Side-chain replacements in a minibinder against a DUF1854 protein

A histidine on a loop of the target, flanked by an arginine and a second histidine, marked one end of the binding site. Its ring offered both a flat face for packing and nitrogens for hydrogen bonding. The target was a DUF1854 domain-containing protein from Bacillota, possibly a single domain of it, and the binder was an 84-residue minibinder.

Target sequence: MNFLDIKQLQFIQKKDESLQLNYQQKEYHSIKLFYCFPLKEPKKYISVRYGEEEQEIGIIESIEQLSEENRKIVQKELNFRYFMPEITKIYSHKFRHHAHVFDIQTNAGRKKITVLNIIWNIFENPDKTIMLRDSDENYYLIKDYLNHPDKHIKYLYNFL

Starting binder sequence: SLYDKKALFDKTNAFAQAYAEENGVDTAEEFLDVADDDDLVKALAAEVLKQNPELVKPQYIPNAAVPVSVLIIQWMSSKAEELQ

Computed backbone of the complex, before any changes:
């Protein structure tokens, strides 16, 4: 395994949600993070890859050894890839000024989420699924939105 | 996509700015009064779509009115926040 020098890592979250890494005086764009052992060691051995061909730069030996700034970014990116709850129903929404508050059912439970400036926090993936980003930087997945019977999910379609 | 998002949103932002200037909307309270007035926001969104008929096919006008209204409210709310 090629372990990265964590003291030289600088992850940057860009406005378009892509991840940049500055490492050893080089800039790497379109960073993707992968668990090497997702079930047994979810906090260790994170493969750092870049570009369309996902070429590996190296391995983060331990997430917990990262600086606070880097750890937040790395954990957020991994949560995005591996642990995104699926919204199956929206019971209601309220919108005022900057905030939509959705009362949602997910496959991990029911909760209320706040989406600030929804225009910039709703995304359509290439596989025709929707992601919502809430005010706490959590991501939620909506599948099959074109044929979904829920009127509040149909409301979201208007933003795509 | 139901409409040209970048073009429509750019036109909406420009419209909101022009509306505020033309109508003397210039205090935080006044911006929030617009943002909180559902009937006015609907009328402003309709006017944006009427002024830009090339950006949205007629069948999608009801769909586009939603994000245009939301963006007007967000724009007004942002201006109010800058003044507080």
């Amino acid at each position: 395994m090629n372990f990265l020098d964590i003291k030289q890592l600088q992850f940057i979250q860009k406005k378009d949600e892509s991840l940049q890494l500055n490492y050893q005086q080089k800039e790497y764009h379109s960073i993707k993070l992968f668990y090497c052992f997702p079930l047994k060691e979810p906090k260790k051995y994170i493969s750092v890859r870049y570009g369309e061909e996902e070429q590996e730069i190296g391995i983060i030996e331990s997430i917990e050894q990262l600086s606070e700034e880097n750890r937040k970014i790395v954990q957020k990116e991994l949560n995005f890839r591996y642990f995104m709850p699926e919204i199956t129903k929206i019971y209601s929404h309220k919108f005022r000024h900057h905030a939509h508050v959705f009362d949602i059912q997910t496959n991990a439970g029911r909760k209320k989420i706040t989406v600030l400036n929804i225009i910039w926090n709703i995304f359509e993936n290439p596989d025709k699924t929707i992601m919502l980003r809430d005010s706490d930087e959590n991501y939620y997945l909506i599948k099959d939105y074109l044929n979904h019977p829920d009127k509040h999910i149909k409301y979201l379609y208007n933003f795509l | 996509s139901l409409y040209d998002k970048k073009a429509l949103f750019d036109k909406t932002n420009a419209f909101a700015q022009a509306y505020a200037e033309e109508n003397g909307v210039d205090t935080a309270e006044e911006f929030l009064d617009v943002a909180d007035d559902d009937d006015l926001v609907k009328a402003l969104a309709a006017e944006v779509l009427k002024q830009n008929p090339e950006l949205v096919k007629p069948q999608y006008i009801p769909n586009a009115a939603v994000p245009v209204s939301v963006l007007i409210i967000q724009w007004m709310s942002s201006k109010a926040e800058e003044l507080q």

All structures and binding outcomes described here came from computation, and none was measured.

That histidine was the target's His97. In the starting model, it met binder helices 2 and 4. Helix 4 also ran across the target's Phe95, Ile119 and Phe159, while the binder's N-terminal loop lay along the target's last residues, Tyr157 to Leu160. Each mutant carried one replacement in the binder and was compared with the current lead, which at first was the starting design.

1. With p.Leu2Phe, predicted affinity fell sharply. Leu2, in the binder's N-terminal loop, had rested against the target's Tyr157, but the mutant could not be placed reliably on the target. Although two aromatic rings can pair well, the larger, more rigid phenylalanine may not have fitted where leucine did.

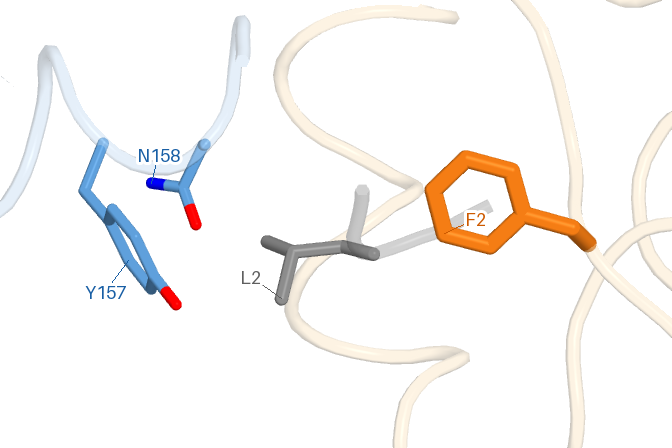
Close-up of p.Leu2Phe overlaid on the lead's pose, with the old side chain in gray, the new one in orange, and target residues Tyr157 and Asn158 in blue. Here and below, any dashes link polar atoms that lie close in one sampled model; the description keeps to bonds found in a majority of the models.

2. The p.Gln74Val mutant was predicted to bind far more weakly. From helix 4, Gln74 had lain against the target's Asn117 and hydrogen-bonded to the backbone of Ile118. No dependable complex emerged with valine. Its short, branched side chain probably lacked the reach of glutamine, and it is also less suited to a helix.

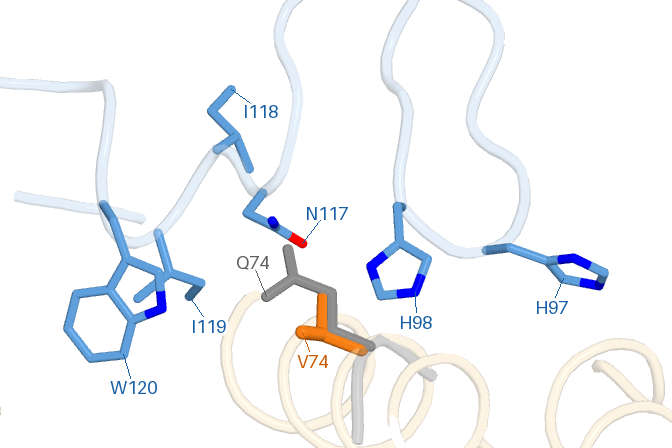
The p.Gln74Val replacement overlaid on the lead's pose, near target His97, His98 and Asn117 to Trp120.

3. The replacement p.Lys5His was computed to be strongly unfavorable. Lys5, in helix 1, had only grazed the target's Phe159 and Leu160, yet the mutant's binding mode was uncertain. Such light contacts did not explain the loss, though lysine's flexibility or positive charge may have mattered near the end of the target chain.

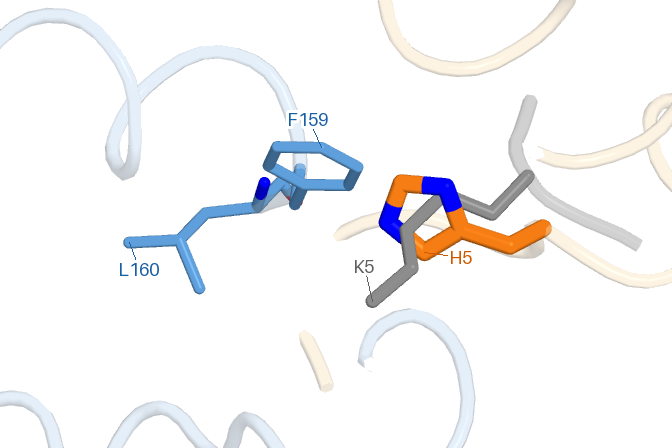
Target Phe159 and Leu160 beside p.Lys5His, shown on the lead's pose.

4. The p.Ser77Lys mutant ranked much worse. Ser77, in helix 4, had nestled against the target's His97 and His98, and with lysine the model found no convincing arrangement. A long, positive side chain may have crowded the histidines or been repelled by the target's nearby Arg96.

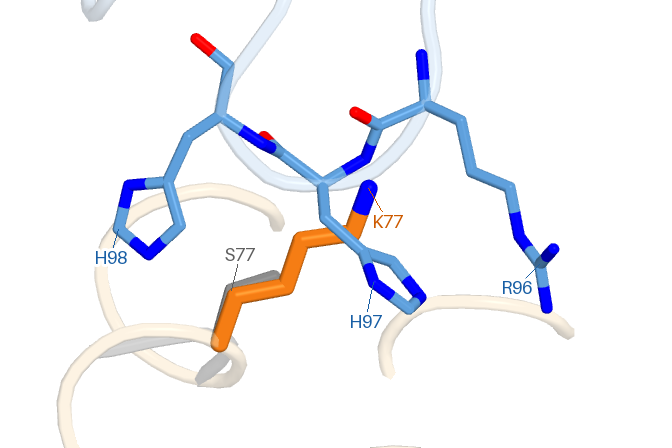
The p.Ser77Lys replacement superimposed on the lead's pose, with target Arg96, His97 and His98.

5. Predicted affinity was essentially unchanged by p.Pro67Phe. Pro67, in helix 4, had contacted the target's Asn158 and Phe159, whereas phenylalanine met Ile119 and Phe159. Elsewhere, binder Asp36 lost its packing with His97, Val66 left Phe159, and Gln74 gave up its hydrogen bond to Ile118. The new hydrophobic contact plausibly just offset these losses, and the starting design remained the lead.

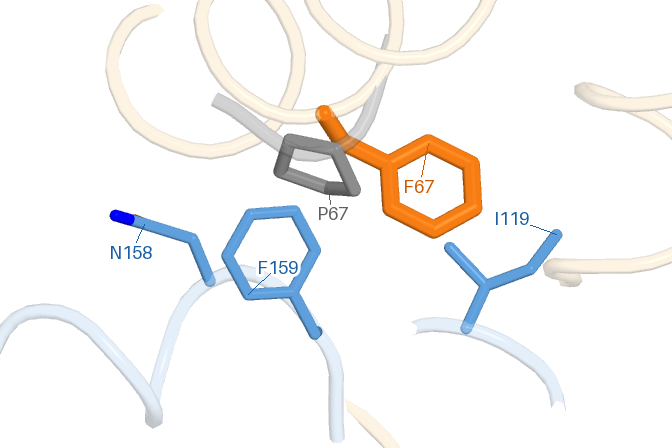
Close-up of p.Pro67Phe with target Ile119, Asn158 and Phe159.

6. For p.Leu2Asn, predicted affinity fell. Where the binder's leucine had packed against the target's Tyr157, asparagine made only glancing contact. A small polar amide is a poor cover for an aromatic ring. Together with the phenylalanine result, this suggested that the position needed a nonpolar side chain of about leucine's size and shape.

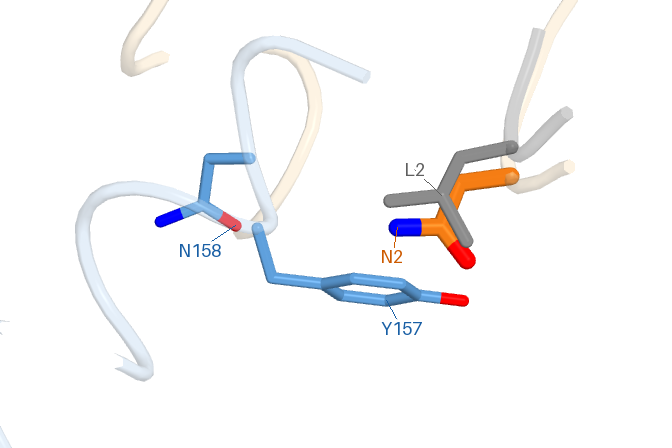
Target Tyr157 and Asn158 next to p.Leu2Asn.

7. The p.Ile73Thr mutant was predicted to bind more tightly. Threonine, in helix 4, kept isoleucine's contacts with the target's Phe95 and His97. Binder Gln74 lost its hydrogen bond to the Ile118 backbone, so that bond appeared dispensable. The contacts did not account for the gain, but a smaller, more polar side chain may have sat more comfortably beside the histidine. This mutant became the current lead.

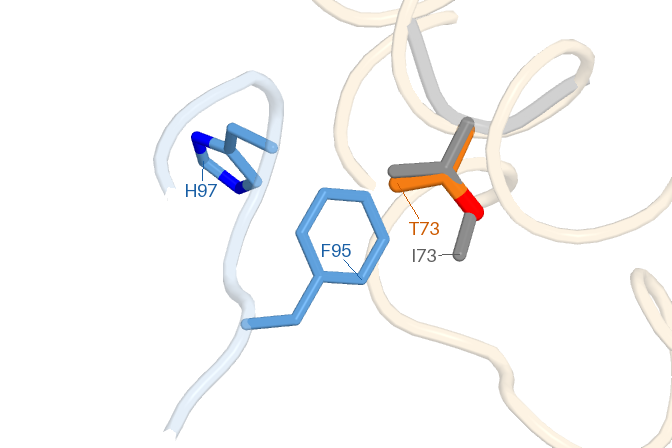
The p.Ile73Thr replacement with target Phe95 and His97.

8. With p.Thr27Ser, the design ranked about the same. Neither threonine nor serine made lasting contact with the target from this binder loop. Removing a methyl group away from the interface, while keeping the hydroxyl, presumably changed little, and the replacement was not carried forward.

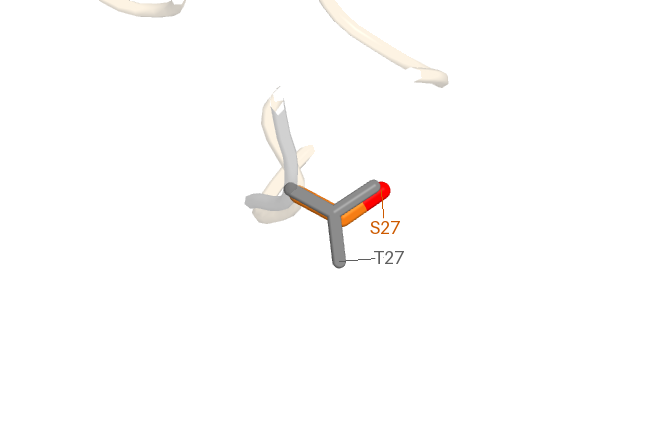
Close-up of p.Thr27Ser, with no target residue near enough to be drawn.

9. Predicted affinity dropped steeply with p.Thr73Tyr. The lead's threonine had fitted against the target's Phe95 and His97, while the tyrosine mutant gave no trustworthy complex. With threonine ahead of isoleucine and tyrosine far behind, the likeliest reading was that there was little room between helix 4 and these rings.

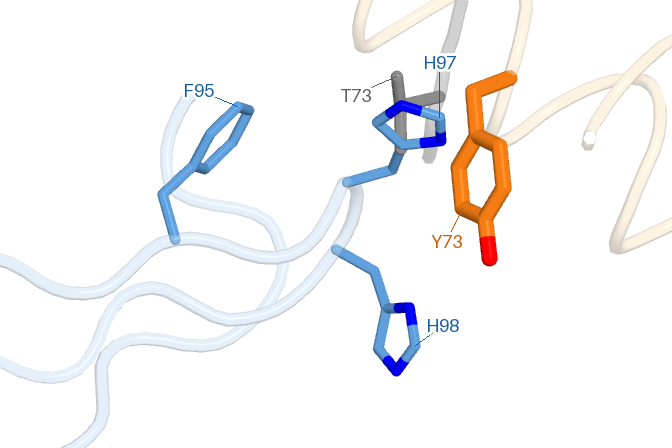
Target Phe95, His97 and His98 around p.Thr73Tyr.

10. The replacement p.Pro67Arg was computed to be highly unfavorable. Binder Pro67 had lain against the target's Asn158 and Phe159, but the arginine mutant had no well-defined position on the target. Because phenylalanine had been tolerated here, bulk alone was an unlikely cause. Placing a charge beside the target's hydrophobic Ile119 and Phe159 was a more plausible one.

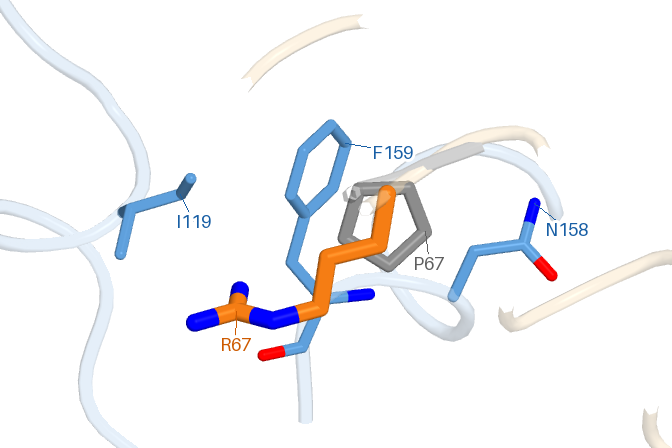
The p.Pro67Arg replacement overlaid on the lead's pose, with target Ile119, Asn158 and Phe159.

11. The p.Leu32Gln mutant ranked worse. In the current lead, Leu32 of helix 2 only brushed the target's His97, whereas glutamine both packed against it and hydrogen-bonded to it. The added contacts therefore did not explain the outcome. The new bond may not have repaid the cost of taking an amide out of water, or leucine may have supported the binder's own fold.

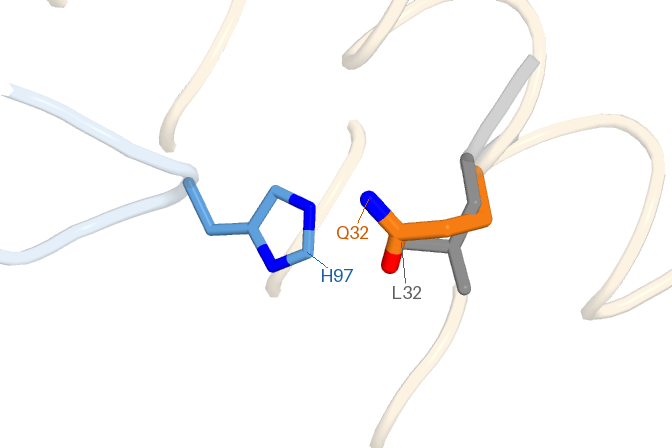
Close-up of p.Leu32Gln and target His97.

12. After p.Val66Ser, the binder was predicted to bind much more weakly. Val66, in helix 4, had sat against the target's Tyr155, Asn158 and Phe159, which serine hardly reached. Binder Lys5 gained contacts with the target's Ile119 and Trp120, but Ser1, Leu2 and Tyr3 lost their holds on Leu160, Tyr157 and Asn158, respectively. Valine's nonpolar bulk thus seemed to help seat the neighboring N-terminal loop.

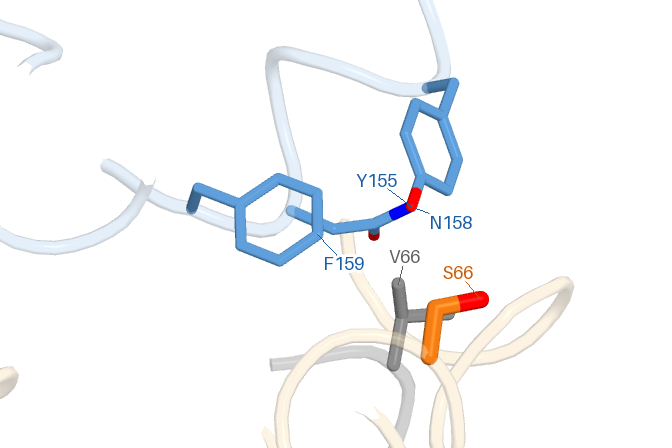
The p.Val66Ser replacement with target Tyr155, Asn158 and Phe159.

13. A large fall in predicted affinity followed p.Ala35Ile. Like alanine, isoleucine at this helix 2 position scarcely met the target's His97, but the binder shifted on the target. Its Asp36 lost the salt bridge to Arg96 and the hydrogen bond to His97, and its Phe9 left Ile119. The extra bulk apparently displaced the binder without adding useful contact.

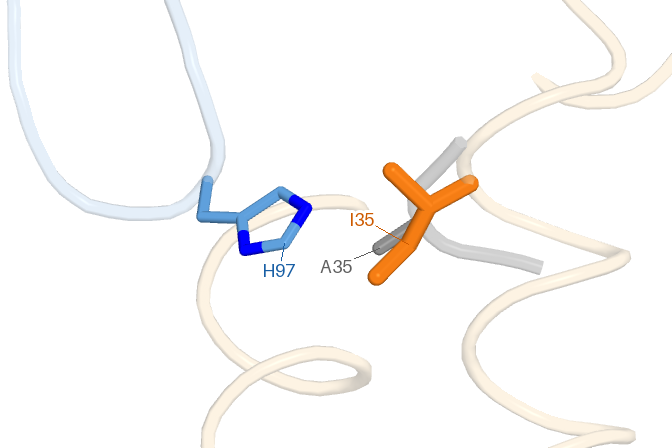
Target His97 beside p.Ala35Ile.

14. The p.Ser77Leu mutant ranked far worse. Leucine still contacted the target's His97 and His98, as serine had, and binder Val70 gained contact with Ile119. However, binder Asp36 lost its bonds to Arg96 and His97, and Thr73 came away from His97. The larger side chain probably disturbed the histidine loop at its neighbors' expense.

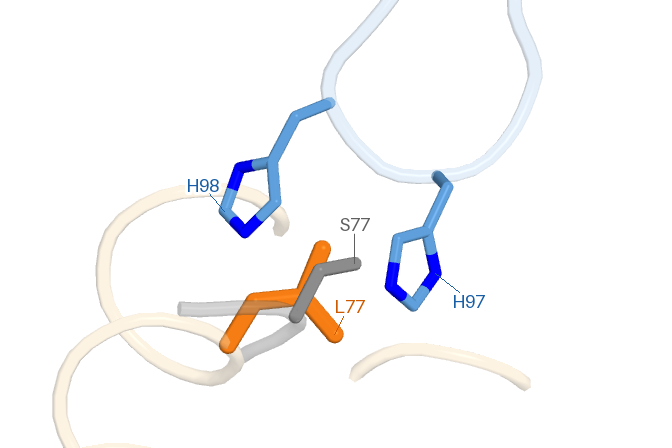
Close-up of p.Ser77Leu with target His97 and His98.

15. The replacement p.Ser77Asn was computed to be markedly unfavorable. Asparagine kept serine's contact with the target's His97 but not with His98. Binder Asp36 lost its hydrogen bond to His97, and Thr73 no longer rested against that ring. Charged, nonpolar and neutral polar replacements had now all ranked far below serine, which pointed to size as the shared problem.

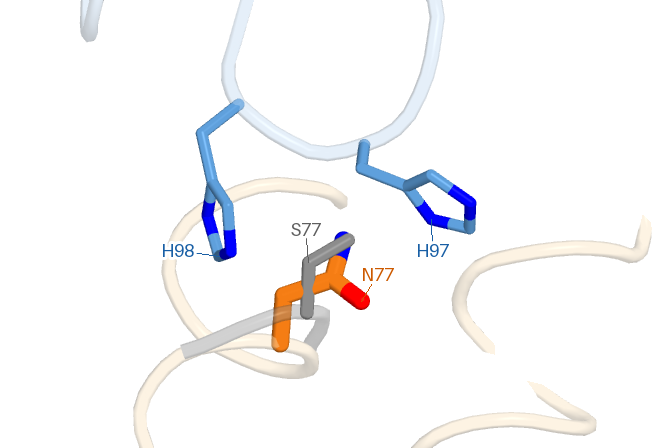
Target His97 and His98 next to p.Ser77Asn.

16. With p.Tyr3Phe, the design was predicted to bind far more weakly. Tyr3, in the binder's N-terminal loop, had hydrogen-bonded to the backbone of the target's Asn158, and the mutant could not be positioned with any certainty. Phenylalanine differs only in lacking the hydroxyl, so that group was probably an important anchor.

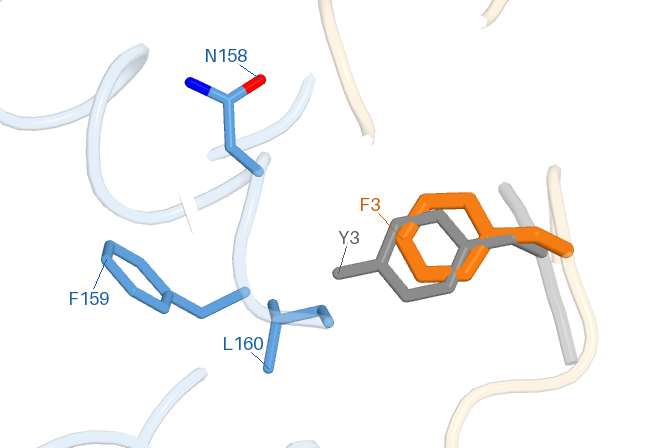
The p.Tyr3Phe replacement superimposed on the lead's pose, with target Asn158, Phe159 and Leu160.

17. Predicted affinity fell substantially with p.Asp36Val. From helix 2, Asp36 had formed a salt bridge with the target's Arg96, and had hydrogen-bonded to and packed against His97. Valine merely skimmed His97. Binder Gln74 regained its hydrogen bond to the Ile118 backbone, but this apparently could not make up for removing a carboxylate from a basic, polar patch.

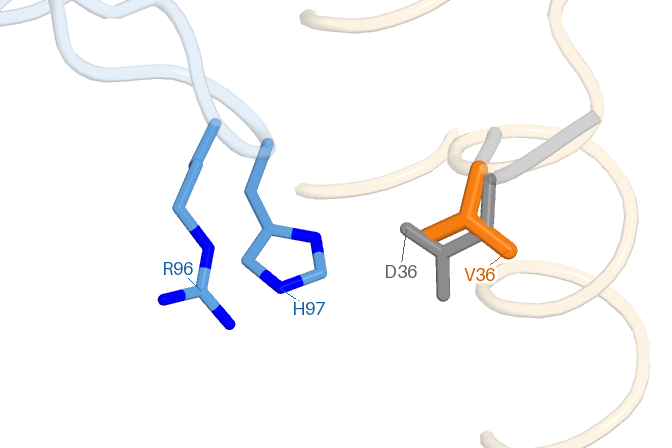
Close-up of p.Asp36Val with target Arg96 and His97.

18. The p.Pro67Ala mutant was predicted to bind more tightly. Alanine kept proline's contact with the target's Phe159 but not with Asn158. Binder Leu2 gained contact with Asn158 and a backbone-to-backbone hydrogen bond with Leu160, and Lys5 bonded to the Ile119 backbone, although Phe9 left Ile119. A small, nonpolar, helix-friendly residue may have let the binder's N-terminal region settle closer. This mutant became the lead.

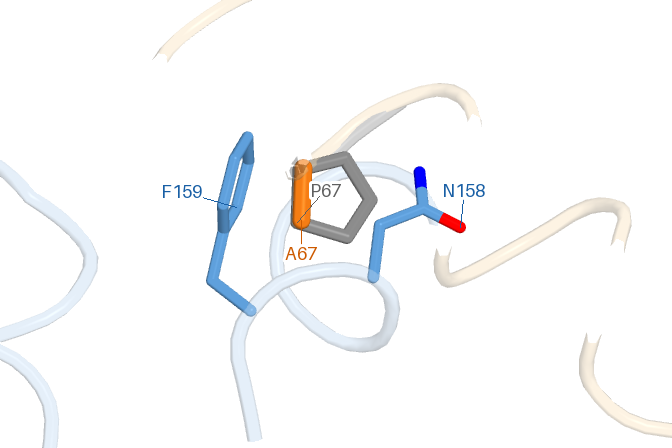
The p.Pro67Ala replacement with target Asn158 and Phe159.

The best design overall was p.Pro67Ala + p.Ile73Thr. It ranked far better than the starting design, and its interface was modelled with confidence.

Final binder sequence: SLYDKKALFDKTNAFAQAYAEENGVDTAEEFLDVADDDDLVKALAAEVLKQNPELVKPQYIPNAAVAVSVLITQWMSSKAEELQ

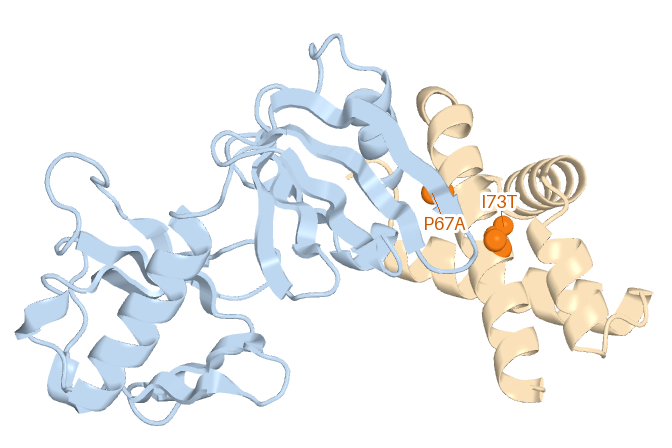
The whole final complex, with the target in pale blue, the binder in pale orange, and the side chains that differ from the start as orange spheres.

Around the target's His97, the predictions favored compact side chains and a polar partner. Binder position 73 did best with threonine, position 77 with serine and position 35 with alanine, and larger residues were costly at each. Aspartate was preferred to valine at position 36, where the final model retained the hydrogen bond to His97, though not the salt bridge to Arg96. Glutamine was preferred at position 74, against the target's Phe95 and Asn117, and leucine at position 32.

Along the target's Tyr157 to Leu160, the predictions favored well-fitted nonpolar residues combined with hydrogen bonds to the target backbone. That meant leucine at binder position 2, valine at 66, alanine at 67, and tyrosine with its hydroxyl at 3. It also meant lysine at position 5, which in the final model bonded to the backbone of the target's Ile119, Ile122 and Phe159. Binder Ser1, Phe9, Asn63, Val70, Leu71 and Glu81 completed the interface but were never varied. The changes to avoid, by these predictions, were extra bulk near His97, a positive charge at position 67, polar residues at positions 2 and 66, a ring at position 2, and the loss of the polar groups at positions 3 and 36.